A binder at this site on RelE, a bacterial addiction module toxin, faces a mixed chemical problem. Charged lysines, nonpolar side chains and polar backbone groups lie close together on a mostly helical surface, and any polar group buried on binding needs a partner to replace the water it loses.

The target sequence is: MKPTRRHKQFKKHFKIRIVPNKKLILQFQECLILFKAGHRGYLLNDHALTGKLAGKRAFSVAGNIRVVYEETEDVITFLDIGSHNQVYR

The starting antibody Fv is: VH: EVQLVESGGGVVQPGGSLRLSCAASGFTIKYSYMHWVRQAPGKGLEWVSVISGDGGSTYYADSVKGRFSISRDDSKNSLYLQMNSLRTEDTALYYCAKEKLEFNSATDRYDSIILVWGQGTTVTVSS VL: QSVLTQPPSASGTPGQRVTISCSGSSSNIGSYAVNWYQQLPGTAPKLLIYSNKYRPSGVPDRFSGSKSGTSASLAISGLQSEDEADYYCAALENIYGWVFGGGTKLTVL

Computed backbone of the complex, before any changes:
């Protein structure tokens, strides 16, 4: 598994958007386990993004919650987490 | 300095009501799970209630459910416990407490910790 | 809700090792991390061990914790007179509610 890093924006938005609701934390942890195990297809709805987010990818956590990330040859960087409207605008 | 300060305790008769307050300083309670924990004289710790970081969910110990109501006002950095239909077994020192979620790198999971405690406010329910 | 079971008392002499047990169930200790608190007379509880075995900054390394199945243990090596206190284990019972042990009064002889 490539090393993963968390961008400052991801950490900030995780604290304000996810931490206040423990069900979302549990759902994120379950998805992170799948993601690190390489299960990125249908289970996570992992997909490339377009437009101003071209070159980035997203996967689903719960309901309308998405993680936006960038993958290079050497590292995966989690860029943002939040609702569809919060992360894609 | 990180501090939680409880107030509003006192002496009441059975069936009475009290409202406890807890003021935080040196940190914000916003986003954190906040708890009330009580300790009867000479007895152990008993969890009473929690309110979620977003304020949307509240949970209570069976012994107080339907009688106590937890609330928060993040703009005042304060936590409250409305206690109704008080009974003699509610006599205790009431602590306000802040939960922290700590990432455990050995398990890749978040663990819960009741980390910051106030010094408590005494409630006595006596005839 | 479930009460975690601790011995009501424990004792030792300075320099000895003392252990305090904490027994729970699959719904609490079996599913969630165990924390330990020290309560000195007339004071609020202080976090001593979190996530079964880790010490917060400022807690001496003579305090250690462990967990196996539905049981946990706090060990105090090199016992000192200031260790005389009440000790509580704690865990979640579900993602929201906490349960505490009944407490162990440690006497340093």
């Amino acid at each position: 598994m490539k090393p993963t890093r968390r961008h400052k924006q991801f950490k900030k938005h995780f604290k304000i958007r996810i931490v206040p609701n423990k069900k979302l934390i549990l759902q994120f942890q379950e998805c992170l386990i799948l993601f690190k195990a390489g299960h990125r297809g249908y289970l996570l709805n992992d997909h490339a993004l377009t437009g101003k987010l071209a070159g980035k990818r997203a996967f689903s956590v719960a309901g309308n919650i998405r993680v936006v990330y960038e993958e290079t040859e050497d590292v995966i960087t989690f860029l943002d987490i939040g609702s569809h409207n919060q992360v894609y605008r | 300095e990180v501090q939680l300060v409880e107030s509003g305790g006192g002496v009441v008769q059975p069936g009475g009501s009290l409202r406890l307050s807890c003021a935080a300083s040196g940190f914000t309670i916003k986003y954190s799970y906040m708890h009330w924990v009580r300790q009867a004289p000479g007895k152990g710790l008993e969890w009473v209630s929690v309110i979620s970081g977003d304020g949307g969910s509240t949970y209570y110990a069976d012994s107080v459910k339907g009688r106590f109501s937890i609330s928060r006002d993040d703009s005042k950095n304060s936590l409250y416990l409305q206690m109704n239909s008080l009974r003699t077994e509610d006599t205790a020192l009431y602590y306000c407490a802040k939960e922290k979620l700590e990432f455990n790198s050995a398990t890749d999971r978040y663990d819960s910790i009741i980390l910051v405690w106030g010094q408590g406010t005494t409630v006595t329910v006596s005839s | 809700q479930s009460v975690l079971t601790q011995p009501p008392s424990a004792s030792g002499t300075p320099g000895q090792r003392v252990t305090i047990s904490c027994s729970g169930s699959s719904s609490n200790i079996g599913s969630y991390a165990v924390n330990w608190y020290q309560q000195l007379p007339g004071t609020a509880p202080k976090l001593l061990i979190y996530s079964n075995k880790y010490r917060p900054s400022g807690v001496p390394d003579r305090f250690s914790g462990s967990k196996s199945g539905t049981s946990a243990s706090l060990a105090i090596s090199g016992l000192q007179s200031e260790d005389e206190a009440d000790y509580y284990c704690a865990a979640l019972e579900n993602i929201y509610g906490w349960v505490f042990g009944g407490g162990t009064k440690l006497t340093v002889l």

Binder residues are labelled HC (heavy chain) or LC (light chain) and numbered sequentially along each chain; unlabelled residues belong to RelE. Every structure and effect on binding here is a computed judgment about a modelled interface, with nothing measured.

Initially, HC Tyr33, HC Glu99, HC Ser112 and LC Ile95 gather around Lys22, while HC Tyr31 rests against Ile16 and Pro20. The CDR-H3 loop extends past Ile25 and Gln29, pairing HC Asp108 with Lys36.

## Variant 1: HC G53H

In silico, HC G53H sharply lowers affinity relative to the starting design. In CDR-H2, HC Gly53 makes a backbone-to-backbone hydrogen bond with Pro20. Histidine adds bulk and restricts the backbone, but the variant cannot be placed reliably on RelE, so the cause remains unclear. The starting design stays the current lead.

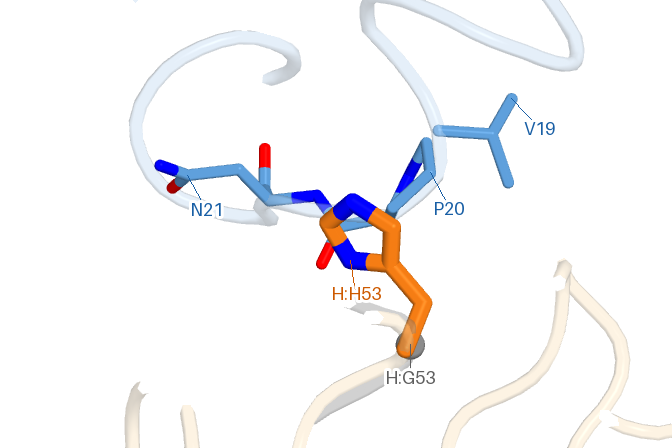
HC G53H is overlaid on the earlier pose near Val19, Pro20 and Asn21, with the old residue gray, the new one orange and target residues blue. The close-ups each come from a single predicted structure, whose polar contacts are dashed; the text follows the consensus of the predictions, so the two can differ.

## Variant 2: HC E99G

Our model estimates that HC E99G greatly diminishes binding, and it is dropped. HC Glu99 in CDR-H3 forms a salt bridge with Lys22, which glycine cannot do. No dependable complex emerges, but leaving that lysine without its countercharge is a plausible cost.

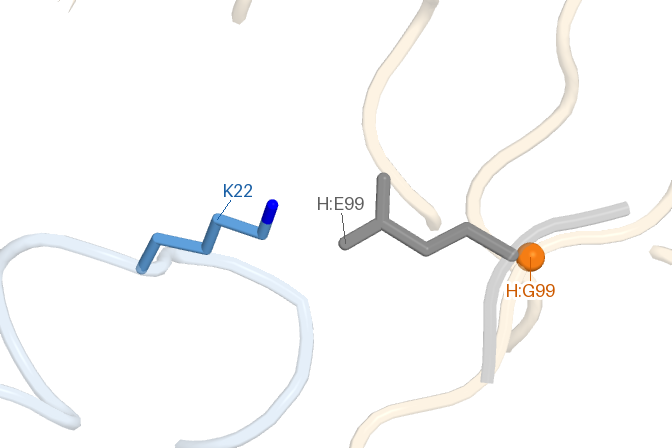
HC E99G is overlaid on the earlier pose beside Lys22.

## Variant 3: LC L92W

LC L92W is classed computationally as strongly affinity-reducing and is discarded. LC Leu92 in CDR-L3 only grazes Lys22. A bulky indole might crowd the residues around that lysine, although the variant's placement is too uncertain to tell.

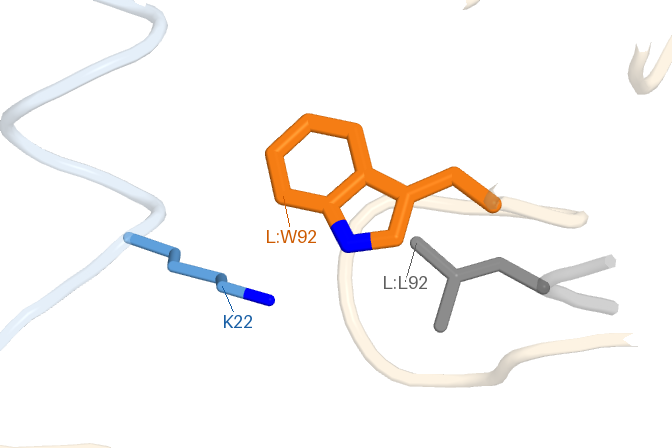
LC L92W is shown with Lys22.

## Variant 4: HC S52I

Predicted binding with HC S52I is far weaker than for the current lead, so serine stays. HC Ser52 in CDR-H2 just brushes Pro20. Branched, nonpolar isoleucine may fit poorly here, but there is no trustworthy bound structure to confirm it.

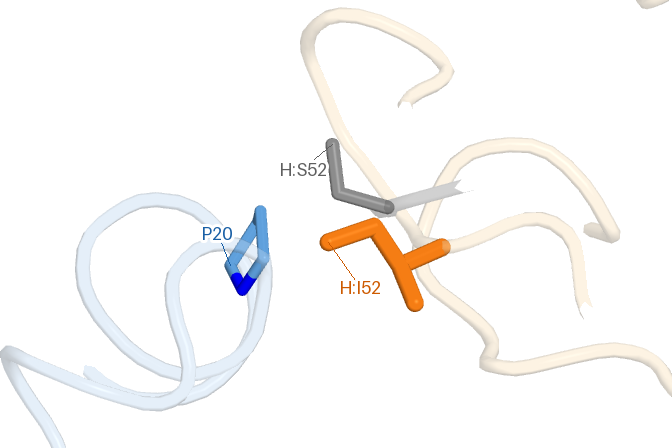
HC S52I is shown with Pro20.

## Variant 5: HC E102D and HC S105W

Carrying HC E102D and HC S105W, the binder is expected to bind far more strongly, and this variant becomes the current lead. In CDR-H3, HC position 102 makes no lasting target contact with either acid. HC Ser105 makes none either, but HC Trp105 lies against Arg6, Phe10, Phe14, Phe28 and Leu32.

Nearby, HC Phe103 gains Phe14 and Phe28, HC Leu101 gains Lys22, and HC Tyr110 leaves Phe14. A broad indole suits this largely aromatic patch and probably drives the gain, though the two mutations are not tested separately.

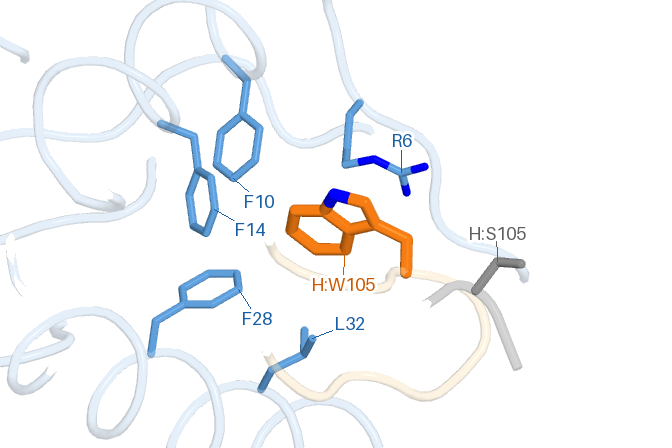
HC S105W is shown among Arg6, Phe10, Phe14, Phe28 and Leu32, with the old binder overlaid on the new pose.

## Variant 6: HC W105S and HC D108G

With HC W105S and HC D108G, computed affinity falls steeply, and neither is kept. Serine gives up the tryptophan's contacts, and HC Phe103 loses Phe14 and Phe28. HC Asp108 packs against Leu32 and forms a salt bridge with Lys36, whereas glycine merely skims Gln29. Lost nonpolar burial and lost charge pairing could both contribute.

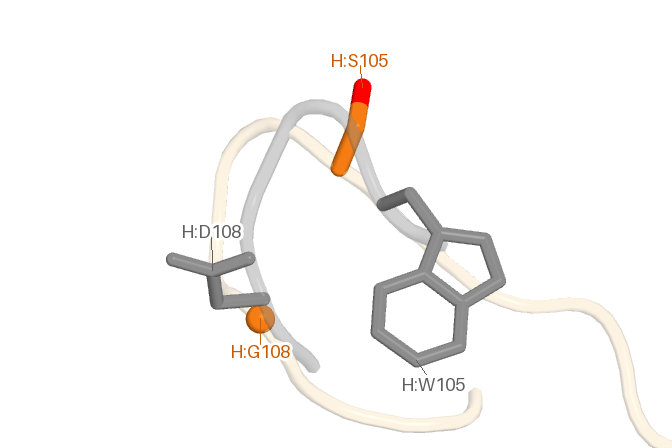
HC W105S and HC D108G are shown with the old binder overlaid on the new pose.

## Variant 7: HC G53H

Our model estimates that HC G53H boosts binding in the current lead, and it is carried forward. Here HC Gly53 scarcely reaches Pro20, while histidine hydrogen-bonds to the Pro20 backbone and nestles against Pro20 and Asn21. HC Tyr33 loses its own contacts with Pro20.

The same mutation fares badly in variant 1, where glycine has a hydrogen bond to lose. The intervening CDR-H3 changes may shift the fit enough to accommodate the ring, so judge a mutation in its context.

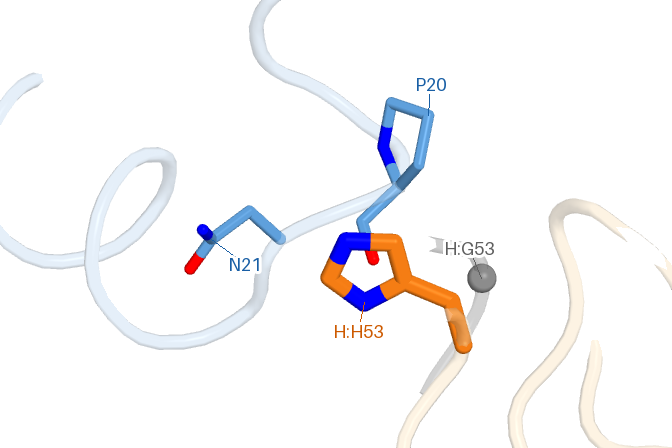
HC G53H is shown beside Pro20 and Asn21.

## Variant 8: HC R109K and HC S112E

HC R109K with HC S112E is predicted to be strongly affinity-reducing, and both are dropped. At HC position 109, lysine lies against Gln29 as arginine does. HC Ser112 lightly touches Lys22, but glutamate finds no stable partner. An unpaired carboxylate near HC Glu99 might be costly, though these small contact changes do not settle the cause.

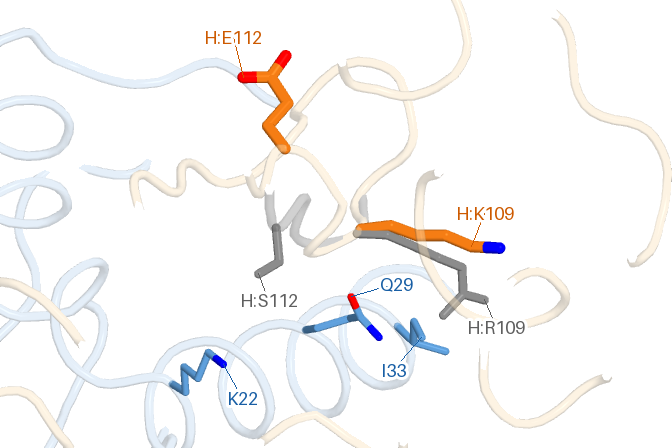
HC R109K and HC S112E are shown with Lys22, Gln29 and Ile33.

## Variant 9: HC L101P

Modelled binding with HC L101P is much weaker, so leucine remains. HC Leu101 leans on Lys22, while proline meets Ile25 instead. HC Tyr33 loses its hydrogen bond to the Lys22 backbone, and HC Tyr31 leaves Pro20. Proline's constrained backbone may reshape CDR-H3 and unsettle neighbouring CDR-H1.

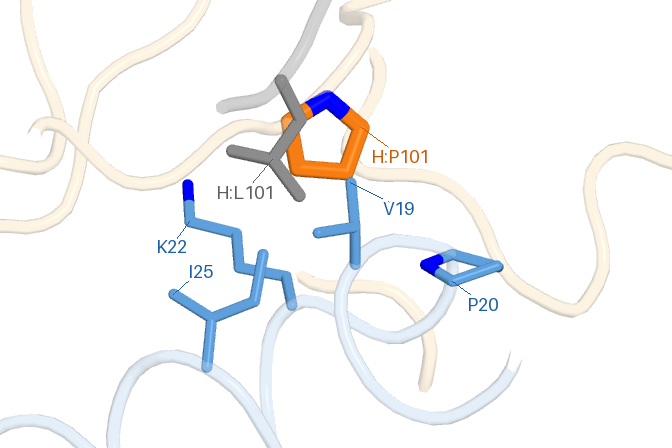
HC L101P is shown with Val19, Pro20, Lys22 and Ile25.

## Variant 10: HC D54V

Carrying HC D54V, the binder forms a weaker predicted interaction, and the current lead stands. Neither side chain consistently touches RelE, but HC His53 loses Asn21 and HC Tyr31 loses Pro20. The effect is presumably indirect and may depend on the surrounding loops.

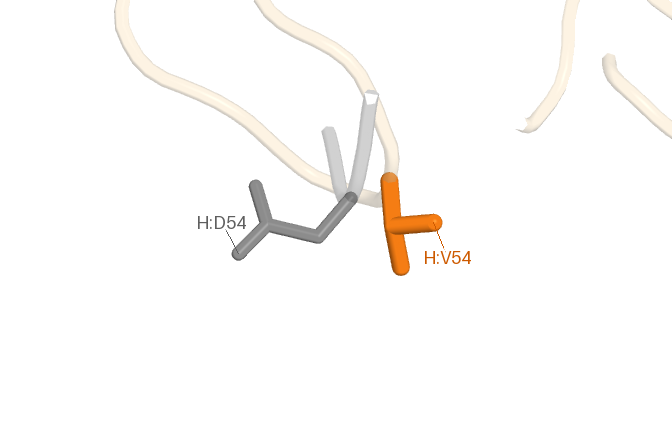
HC D54V is shown with no target residue close enough to draw.

## Variant 11: HC Y33H and LC Y96R

In silico, affinity declines sharply with HC Y33H and LC Y96R, so both tyrosines stay. Their rings flank Lys22, and HC Tyr33 also hydrogen-bonds to its backbone. The variant has no reliable binding geometry. Histidine may be too short for that bond, and arginine may repel the lysine, but their effects cannot be separated.

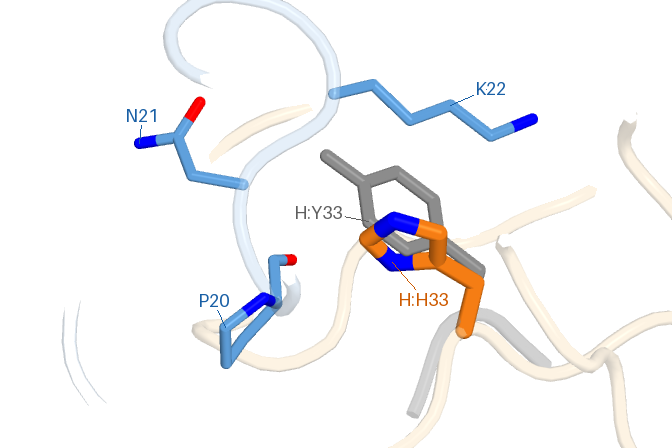
HC Y33H is overlaid on the earlier pose near Pro20, Asn21 and Lys22.

## Variant 12: LC Y96D

Our model estimates that LC Y96D diminishes binding, and it is set aside. LC Tyr96 in CDR-L3 rests against Lys22, whereas aspartate makes no persistent contact. Lysine has a long hydrocarbon stem as well as a charge, and a ring that reaches it apparently serves better than a short acid that does not.

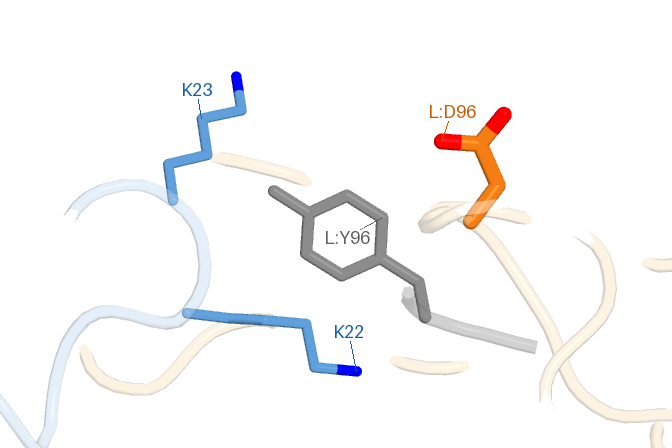
LC Y96D is shown with Lys22 and Lys23.

## Variant 13: HC L101Y and LC W98Y

HC L101Y with LC W98Y is classed by prediction as strongly affinity-reducing, and neither is retained. Beyond leucine's contact with Lys22, HC Tyr101 touches Val19 and Ile25 and hydrogen-bonds to the Val19 and Pro20 backbones. LC Tyr98 loses tryptophan's faint contact with Lys22.

Meanwhile, HC His53 leaves Asn21, HC Tyr31 leaves Pro20, and the HC Tyr33 bond to Lys22 disappears, as in variant 9. The new contacts may not repay those displaced, although either mutation could be responsible.

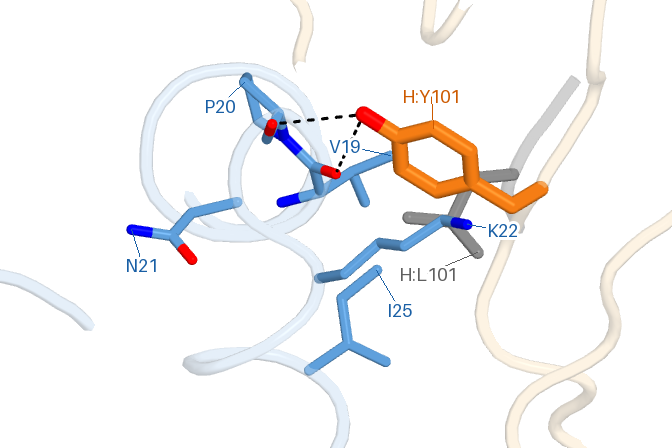
HC L101Y is shown with Val19, Pro20, Asn21, Lys22 and Ile25.

## Variant 14: HC Y110M

Predicted binding strength is higher with HC Y110M, which joins the current lead. Methionine preserves tyrosine's packing against Ile25 and Leu26 and the hydrogen bond from its backbone to Gln29, and it also reaches Lys22. Its flexible, nonpolar chain may follow the helix better than a rigid ring. The gain comes despite HC Tyr31 losing Pro20 and HC Phe103 losing Ile25.

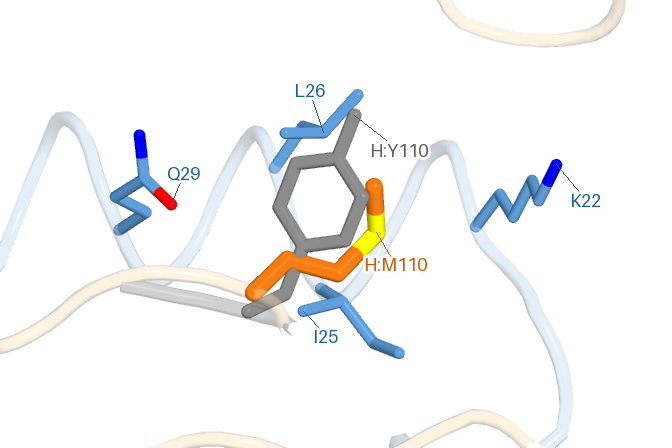
HC Y110M is shown with Lys22, Ile25, Leu26 and Gln29.

## Variant 15: HC D54V and HC R109K

Carrying HC D54V and HC R109K, the binder roughly matches the current lead in computed affinity, and neither is adopted. Valine grazes Asn21 where aspartate has no firm contact, HC His53 loses Asn21, and lysine preserves arginine's contact with Gln29.

The valine penalty of variant 10 may thus depend on context or be offset by lysine. The result also points tentatively to HC S112E as the problem in variant 8.

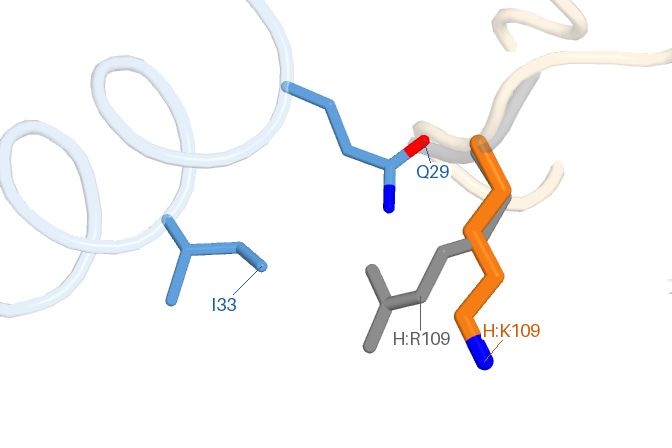
HC R109K is shown with Gln29 and Ile33.

## The final design and what RelE favors

The best design is variant 14, which carries HC G53H, E102D, S105W and Y110M. Its interface is confidently modelled, and it is predicted to bind far better than the start.

Its sequence is: VH: EVQLVESGGGVVQPGGSLRLSCAASGFTIKYSYMHWVRQAPGKGLEWVSVISHDGGSTYYADSVKGRFSISRDDSKNSLYLQMNSLRTEDTALYYCAKEKLDFNWATDRMDSIILVWGQGTTVTVSS VL: QSVLTQPPSASGTPGQRVTISCSGSSSNIGSYAVNWYQQLPGTAPKLLIYSNKYRPSGVPDRFSGSKSGTSASLAISGLQSEDEADYYCAALENIYGWVFGGGTKLTVL

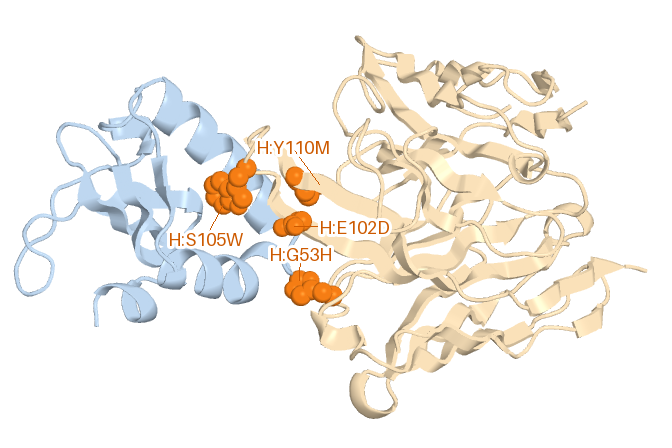
The final complex shows RelE in pale blue and the binder in pale orange, with side chains that differ from the start as orange spheres.

The predictions favor large aromatics, HC Trp105 and HC Phe103, over the patch around Phe14, Phe28 and Leu32, with acidic HC Asp108 pairing with Lys36 alongside. They also favor an enclosed Lys22: HC Glu99 supplies the countercharge, HC Tyr33 and the LC Ile95 backbone supply hydrogen bonds, and LC Tyr96, HC Leu101 and flexible HC Met110 supply nonpolar packing. HC His53 suits Pro20 and Asn21, but helps only after the changes at HC positions 102 and 105.

The same predictions argue against removing the salt bridges, shortening the tyrosines beside Lys22, putting proline at HC position 101, or adding bulk at HC position 52 or LC position 92. Extra acids near Lys22 bring no predicted benefit when they fail to reach it.